# Side-chain requirements of a nanobody interface with a DUF3263 protein

The target is a DUF3263 domain-containing protein from an unclassified Rhodococcus, possibly just one domain of it.

Target sequence: MRTTPHSRETFDLVNFAAKWHPYGGASAEEIMVTFGLTPELYELRLGHALDFYRSEQLHLSQELHRNMRSFCWKRVERRERGCTRTATP

Starting nanobody, numbered sequentially along the chain: EVQLVESGGGLVQPGGSLRLSCVGSGRTFEDYVTGWYRQAPGQEPEFLARIYISGRLSYADSVKGRFTISRDLAKSTVYLQMDYLKPEDTAVYYCNALDVWTGEDAWGQGTQVTVSS

The two are predicted to dock like this:
Amino acid sequence: MRTTPHSRETFDLVNFAAKWHPYGGASAEEIMVTFGLTPELYELRLGHALDFYRSEQLHLSQELHRNMRSFCWKRVERRERGCTRTATP
Amino acid sequence: EVQLVESGGGLVQPGGSLRLSCVGSGRTFEDYVTGWYRQAPGQEPEFLARIYISGRLSYADSVKGRFTISRDLAKSTVYLQMDYLKPEDTAVYYCNALDVWTGEDAWGQGTQVTVSS
Repeated sequence: MRTTPHSRETFDLVNFAAKWHPYGGASAEEIMVTFGLTPELYELRLGHALDFYRSEQLHLSQELHRNMRSFCWKRVERRERGCTRTATP
Repeated sequence: EVQLVESGGGLVQPGGSLRLSCVGSGRTFEDYVTGWYRQAPGQEPEFLARIYISGRLSYADSVKGRFTISRDLAKSTVYLQMDYLKPEDTAVYYCNALDVWTGEDAWGQGTQVTVSS
């Protein structure tokens, strides 16, 4: 498996997201400057990290972890419903 | 790069069922977000369902309750079970696999589903 949920980049994403969570989440510009990621890819990686790790491993309270997970996945799901991908054979 | 091949499309009467398969070659789906889209002639492609790496599922409201996405990682296959089919479900159905590390995705060639009496 190429993906490792224990990577340092994964924990950096979670720490960054926790910092911006009280302010409604980080902007696309802040995400790009910090990680070089689109919001779509950032939130996919963040959402998976929040699903794979326990609160203790992420150094988050259980409440914050739960709220961040819910917020992240709602944004991911809303984006997909509003964005149609073009099929390219 | 993963290559995707859809199958299982065909002609079915309203109220019928079909099961689509999407087989990936070259790589397993463990690092991929996989899903299904459809496109009718003259329309924009429409998201239907997705499985994320963690196993979390997402469905479009238009198919929730009628369509079920699943996967078999050992077989590198993603499925779409479609029940209670309606004429408005007629379209070419595509599977997609998104690599969460690179941001690159792959599309299958599509499989035609026609719902008609």

All structures and binding effects described here are predicted by computation, not measured in a laboratory.

## CDR2 and the target's acidic residues

The first step mutates the binder's Ser58 to Asp, and what this produces is essentially unaltered predicted binding. Serine only grazes the target's Glu77 and Glu80. Aspartate forms a salt bridge with the target's Arg81 but presses against the like charge of Glu77, and the binder's Tyr52 loses its hydrogen bond to Glu80. These effects plausibly cancel, and the starting design remains the baseline.

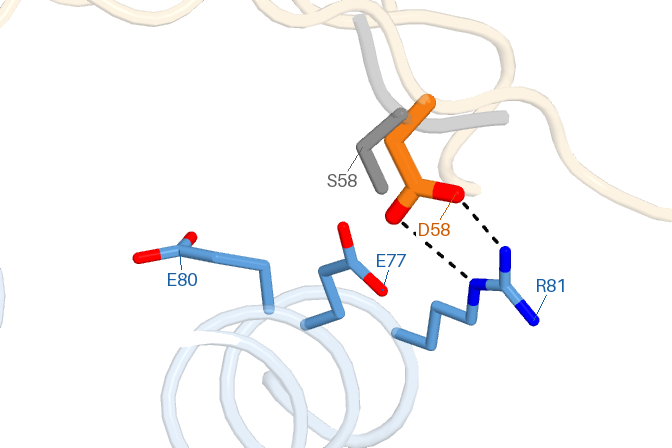
Ser58 to Asp beside the target's Glu77, Glu80 and Arg81, with the old side chain in gray, the new one in orange and target residues in blue. The close-ups each come from a single predicted structure, whose polar contacts are dashed; the text follows the consensus of the predictions, so the two can differ.

Mutating Ser54 to Asn brings a loss in predicted affinity. The serine rests against the target's Asp51 and hydrogen-bonds to it. Asparagine could in principle do the same, but the variant cannot be placed reliably on the target, so the cause is uncertain. Serine is retained.

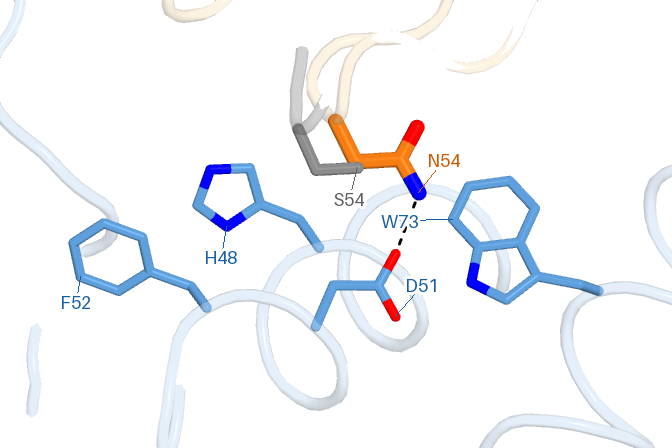
Ser54 to Asn near the target's His48, Asp51, Phe52 and Trp73.

If Ser54 is changed to Gly together with Asp105 to Trp, binding is likely to be poorer. Glycine has no hydroxyl to offer the target's Asp51, and tryptophan cannot reproduce the salt bridge from Asp105, in CDR3, to the target's Arg85. No dependable complex emerges, either mutation could be responsible, and both are discarded.

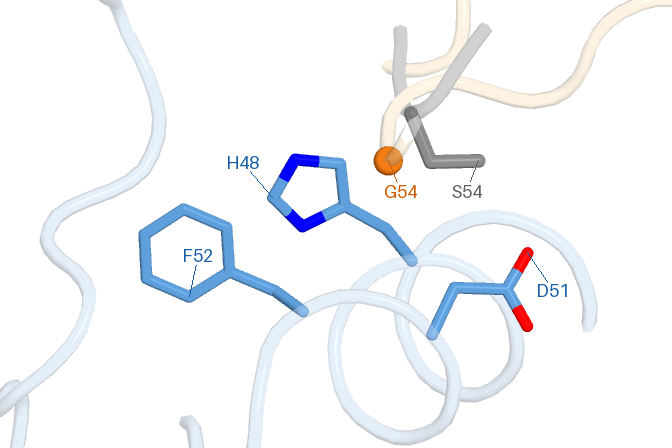
Ser54 to Gly near the target's His48, Asp51 and Phe52.

## CDR1 and CDR3

With Asp31 mutated to Ile in CDR1, predicted binding rises. The aspartate lies against the target's Arg2 and hydrogen-bonds to its backbone, whereas the isoleucine makes no consistent contact, and the binder's Glu30 also loses touch with the target's Met1. The contacts do not explain the gain, although it suggests that this hold on the target's N-terminus is dispensable. The variant becomes the baseline.

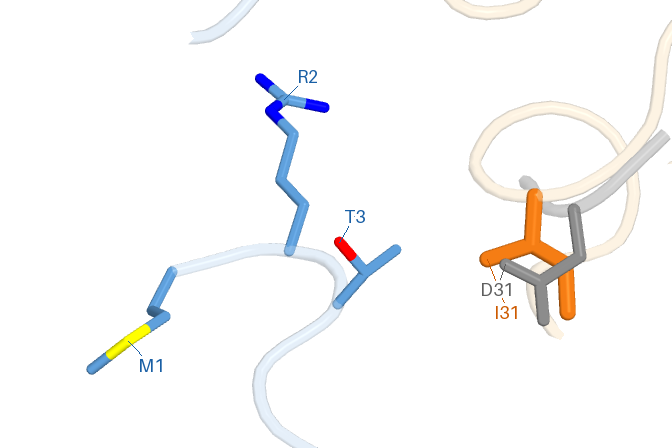
Asp31 to Ile beside the target's Met1, Arg2 and Thr3.

When Gly103 in CDR3 is changed to Asp, affinity probably sinks far below the baseline. The glycine just brushes the target's Leu41, and the variant has no well-defined binding mode. A charge beside leucine may be costly, or the loop may need the backbone freedom of glycine, which is kept.

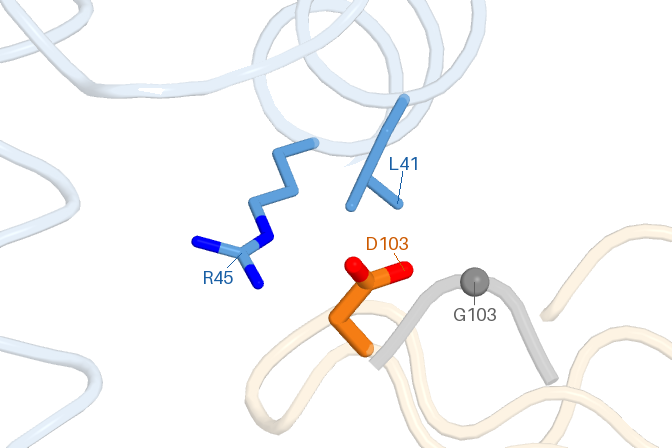
Gly103 to Asp near the target's Leu41 and Arg45.

Changing Thr34 to Val leaves predicted binding about the same. The mutation exchanges a hydroxyl for a methyl group of similar size at a CDR1 position where neither residue consistently meets the target. It is not carried forward.

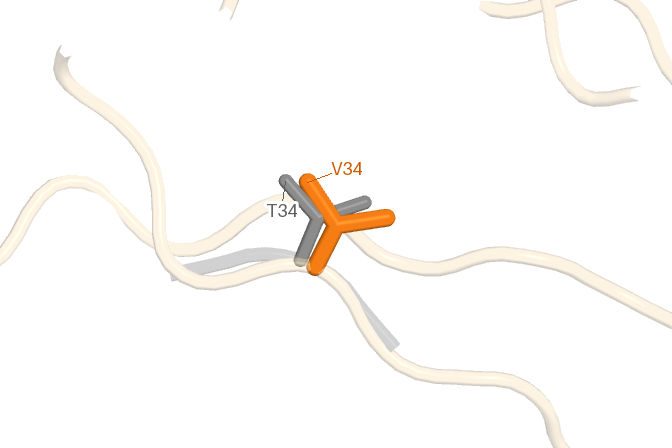
Thr34 to Val, with no target residue close enough to be drawn.

## CDR2 along the target's helices

The Ser58 to Tyr variant shows a large loss in computed affinity. In the current baseline, the serine hydrogen-bonds to the target's Glu80. No reliable complex is obtained with tyrosine, whose long, rigid side chain may not fit against this helix. The baseline stands.

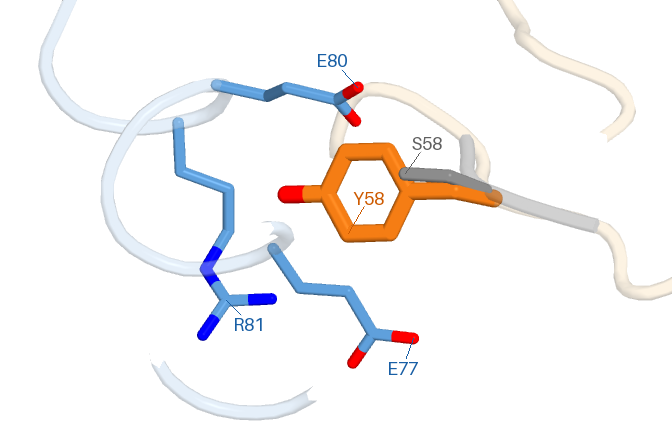
Ser58 to Tyr, laid onto the earlier design's pose, with the target's Glu77, Glu80 and Arg81.

If Ser58 to Ile is combined with Trp101 to Tyr, binding is expected to be poorer. Ile58 trades the hydrogen bond to Glu80 for packing on the target's Trp73 and Glu77. In CDR3, Tyr101 keeps the backbone hydrogen bond to the target's Arg45 but packs on Thr4, Pro5 and His6 instead of on that arginine. The binder's Ile53 also loses its backbone hydrogen bond to the target's His48. This step cannot apportion the cost, and the pair is dropped.

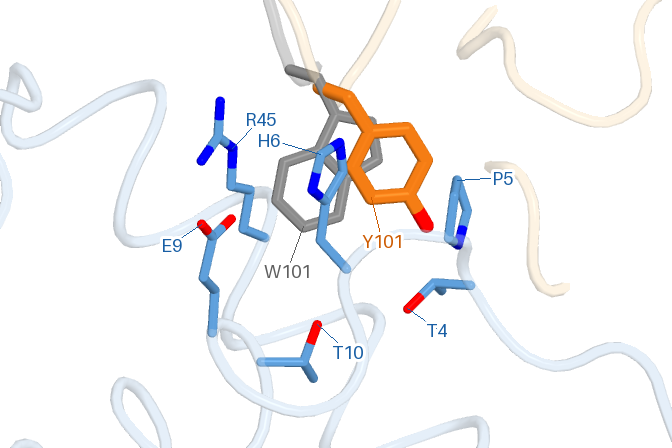
Trp101 to Tyr with the target's Thr4, Pro5, His6 and Arg45.

With both Ile53 and Arg56 mutated to Trp, modelled binding falls. In the baseline, Ile53 packs on the target's His48 and Phe52, while Arg56 forms a salt bridge with Asp51 and lies on Trp73. In the variant the nanobody shifts: Trp53 spreads across all of these residues and hydrogen-bonds to Asp51, and Trp56 moves to Glu77 and Glu80. The salt bridge disappears, as does the hold of the binder's Ser54 on Asp51. The added aromatic surface apparently does not compensate, and neither mutation is kept.

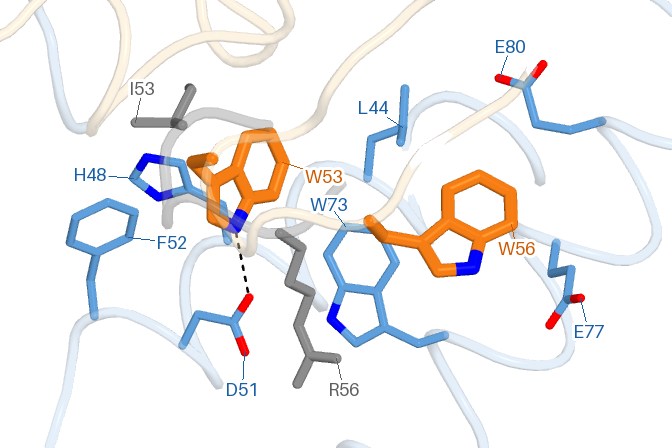
Ile53 to Trp and Arg56 to Trp with the target's His48, Asp51, Phe52, Trp73, Glu77 and Glu80.

Mutating Ile53 to Tyr alone probably takes affinity far below the baseline. Besides packing on the target's His48 and Phe52, Ile53 hydrogen-bonds to His48 through its backbone. The variant cannot be positioned with confidence, perhaps because a flat ring fits here less well than a compact, branched side chain. Isoleucine stays.

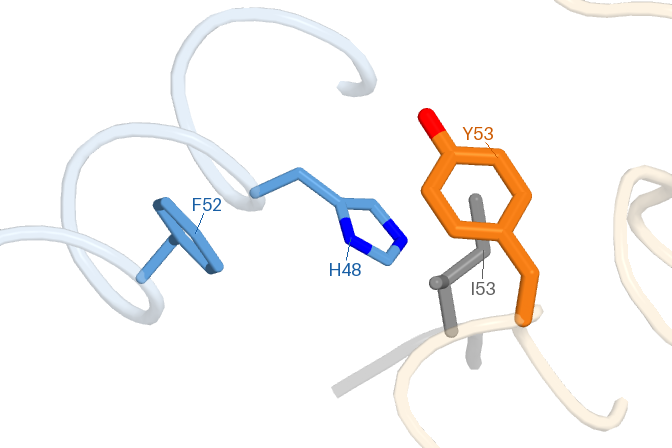
Ile53 to Tyr beside the target's His48 and Phe52.

Pairing Ile53 to His with Asp99 to Ala produces much weaker predicted binding. Asp99, in CDR3, only grazes the target's Leu41 in this baseline, while histidine again puts a ring where isoleucine meets His48 and Phe52. Position 53 is the likelier cause, but without a reliable complex the alanine cannot be excluded. Both are discarded.

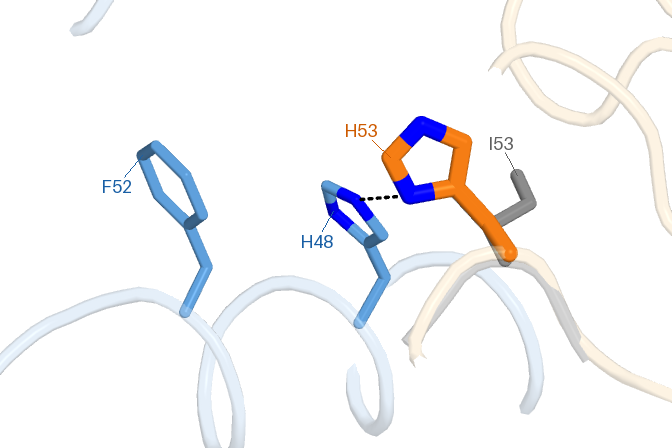
Ile53 to His beside the target's His48 and Phe52.

Ser58 to Ile, now made alone, gives a gain in predicted affinity. In place of the hydrogen bond to Glu80, isoleucine packs on the target's Val76, Glu77 and Glu80. The binder's Tyr52 gains packing on Glu80, and its Tyr59 gains a backbone hydrogen bond to Arg81, although its Lys64 now approaches that like charge. A medium-sized hydrophobic residue seems to suit the valine and the aliphatic stems of the glutamates, without the charge of aspartate or the bulk of tyrosine. This becomes the baseline, and it points to Tyr101 as the liability in the earlier pair.

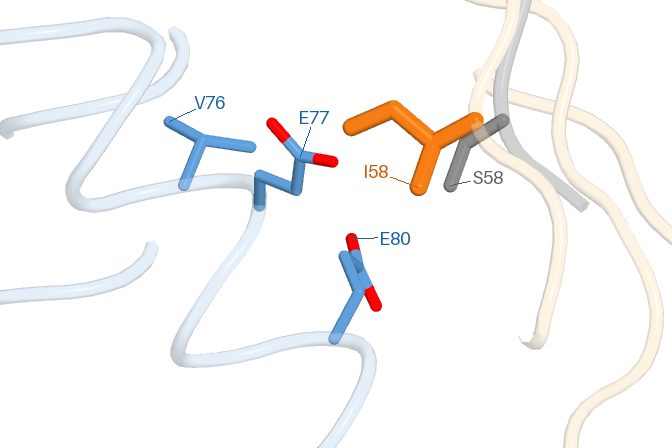
Ser58 to Ile against the target's Val76, Glu77 and Glu80.

## The surface around the target's His48 and Asp51

If Ser54 to Leu and Val100 to Ile are made together, binding is likely to be better. Leu54 gives up the hydrogen bond to the target's Asp51 but still packs on Asp51 and Phe52, and now reaches His48. In CDR3, Ile100 keeps valine's packing on Leu44 and backbone hydrogen bond to Arg45, and adds packing on Arg45 and His48. The binder's Ile53 gains contact with Thr3 but loses its backbone bond to His48, and Tyr52 no longer packs on His48 or Glu80. Fuller hydrophobic cover of this helix plausibly outweighs the losses, and the two mutations enter the baseline together.

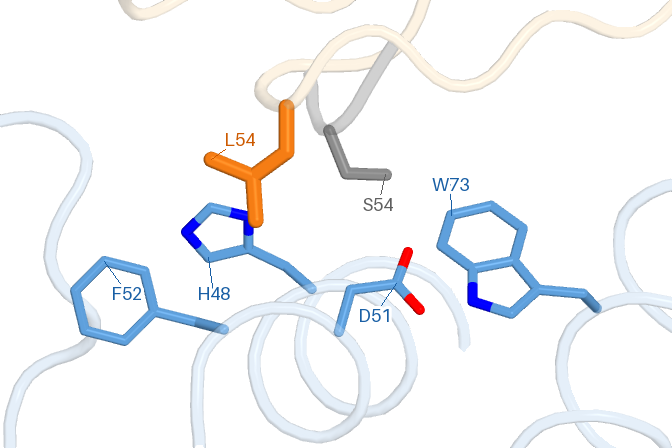
Ser54 to Leu with the target's His48, Asp51, Phe52 and Trp73.

With Ile53 to Pro and Trp101 to Tyr in place, predicted binding falls steeply. Proline keeps contact with the target's His48 but not Thr3. Trp101 now packs on the target's Pro5, His6, Arg45 and His48, whereas tyrosine retains only the backbone bond to Arg45, and the neighboring Ile100 also stops packing on that arginine. The lost packing offers a likely explanation, though proline may distort CDR2 as well. The pair is dropped.

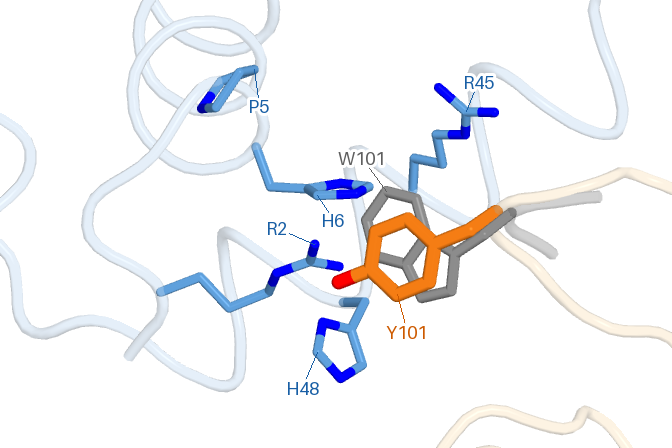
Trp101 to Tyr with the target's Pro5, His6, Arg45 and His48.

The affinity of the variant combining Arg27 to Ala with Arg56 to Trp probably sinks far below the baseline, and no dependable complex is found. Arg27, in CDR1, has no consistent target contact. Arg56 pairs with the target's Asp51 and lies on Trp73, despite the nearby positive charge of Arg69. Loss of that salt bridge is the more plausible cause, though it is not isolated. Both arginines stay.

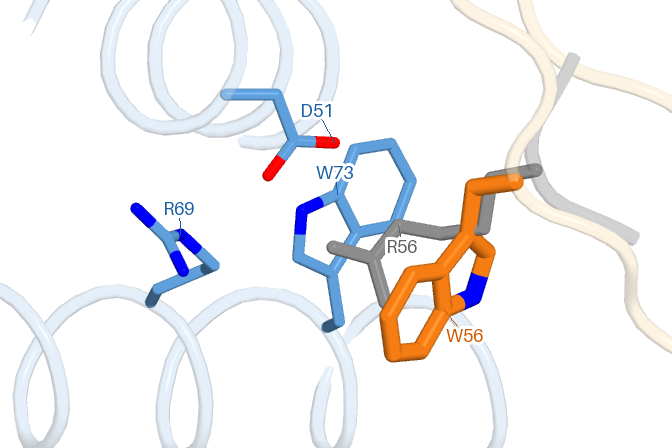
Arg56 to Trp near the target's Asp51, Arg69 and Trp73.

What Arg56 to Trp produces alongside Trp101 to Tyr is much weaker predicted binding, again without a well-defined complex. The pair removes both the charge facing the target's Asp51 and the large ring spanning Pro5, His6, Arg45 and His48. Every variant with either mutation has fared worse, although neither has been made alone. The baseline is unchanged.

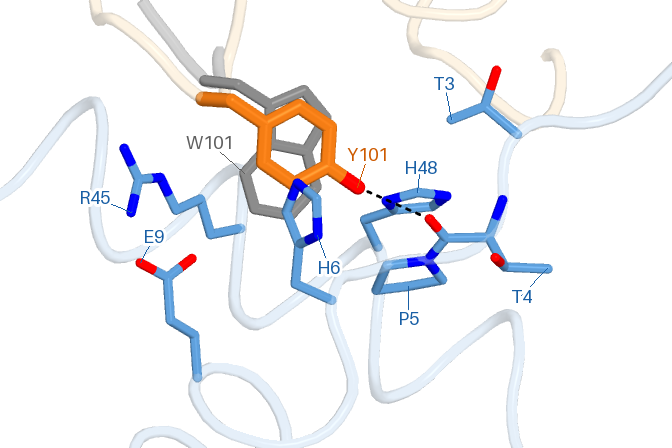
Trp101 to Tyr with the target's Pro5, His6, Arg45 and His48 among the residues drawn.

## CDR2 from Tyr52 to Tyr59

Mutating Tyr52 to Asp brings a large loss in computed affinity. The tyrosine packs on the target's Leu44, Trp73 and Val76 and hydrogen-bonds to Glu80. The variant has no reliable placement, presumably because aspartate leaves this hydrophobic patch uncovered and brings a negative charge toward the glutamate. Tyrosine is retained.

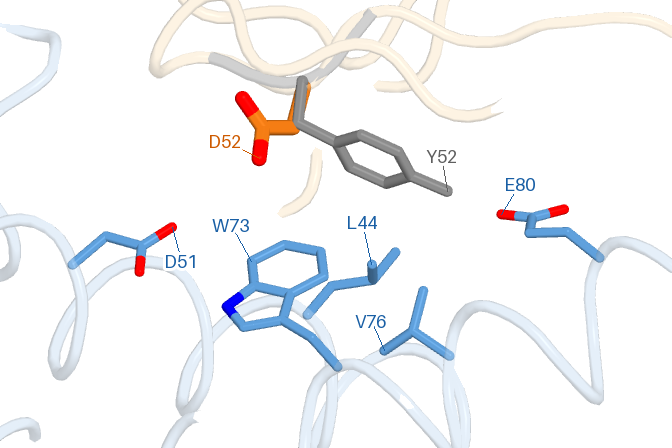
Tyr52 to Asp, laid onto the earlier design's pose, with the target's Leu44, Trp73, Val76 and Glu80.

If Leu54 is returned to Ser, binding is likely to be poorer. Serine recovers the hydrogen bond to the target's Asp51 but loses the packing on His48 and Phe52, and the binder's Ile53 loses contact with Thr3. Because Ile100 is still present, this step shows that leucine contributes in its own right, probably through that packing. Leu54 stays.

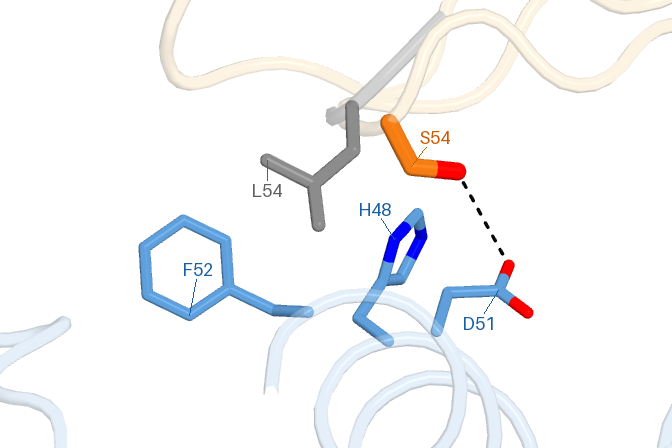
Leu54 to Ser beside the target's His48, Asp51 and Phe52.

With Tyr59 mutated to Phe, predicted binding stays about level. Both residues hydrogen-bond to the target's Arg81 through the backbone, so the tyrosine hydroxyl appears unimportant. The mutation is not adopted.

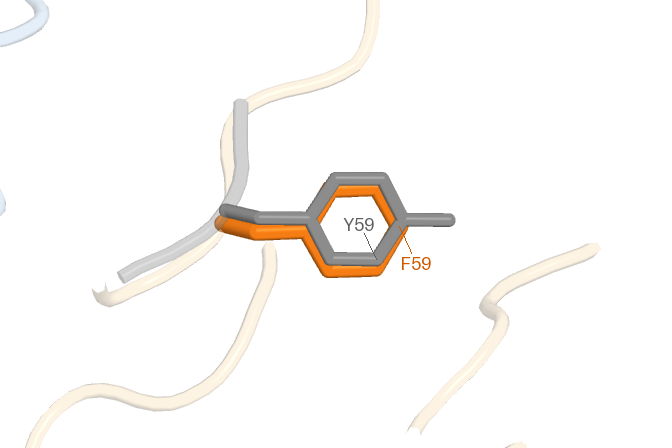
Tyr59 to Phe, with no target residue close enough to be drawn.

## The interface as a whole

The best design carries Asp31 to Ile, Ser54 to Leu, Ser58 to Ile and Val100 to Ile. It is predicted to bind far better than the starting nanobody, with moderate confidence in the modelled interface.

Final sequence: EVQLVESGGGLVQPGGSLRLSCVGSGRTFEIYVTGWYRQAPGQEPEFLARIYILGRLIYADSVKGRFTISRDLAKSTVYLQMDYLKPEDTAVYYCNALDIWTGEDAWGQGTQVTVSS

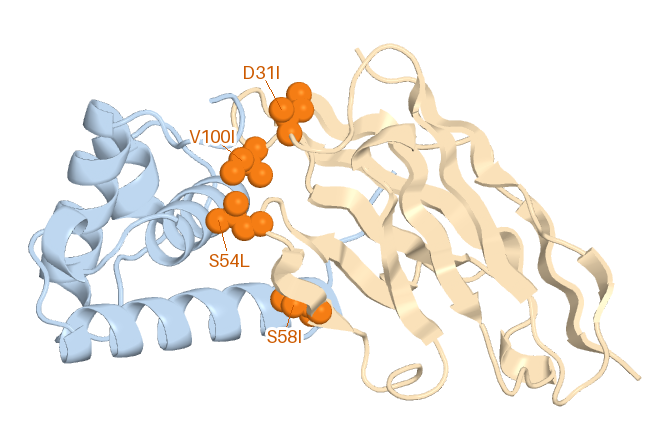
The final complex, with the target in pale blue, the binder in pale orange and side chains that differ from the start as orange spheres.

The predictions favor a binder that covers the target's helices with well-fitted hydrophobic side chains, mainly from CDR2 and CDR3. Around the target's His48, they favor isoleucine at binder position 53, leucine at 54 and tryptophan at 101. Ile100 packs there too, although its separate benefit is not established. On the neighboring surface, they favor tyrosine at 52 against the target's Leu44, Trp73, Val76 and Glu80, and isoleucine at 58 against Glu77. Isoleucine is also preferred to aspartate at 31, where it touches the target's Arg2 in the final model, for reasons that remain unclear.

Charged contacts accompany this packing. The binder's Arg56 pairs with Asp51 and appears worth preserving, while the pairings of Arg50 with Glu40 and Glu80 and of Asp61 with Arg81 are untested. Positions 34 and 59 tolerate the conservative changes tried.

The predictions disfavor aspartate at 52 or 103, tyrosine at 53 or 58, and small polar residues in place of Leu54. On the weaker evidence of paired mutations, they also disfavor other rings or proline at 53, tryptophan at 56 and tyrosine at 101. At positions 54 and 58, they prefer a medium-sized aliphatic side chain even at the price of a hydrogen bond.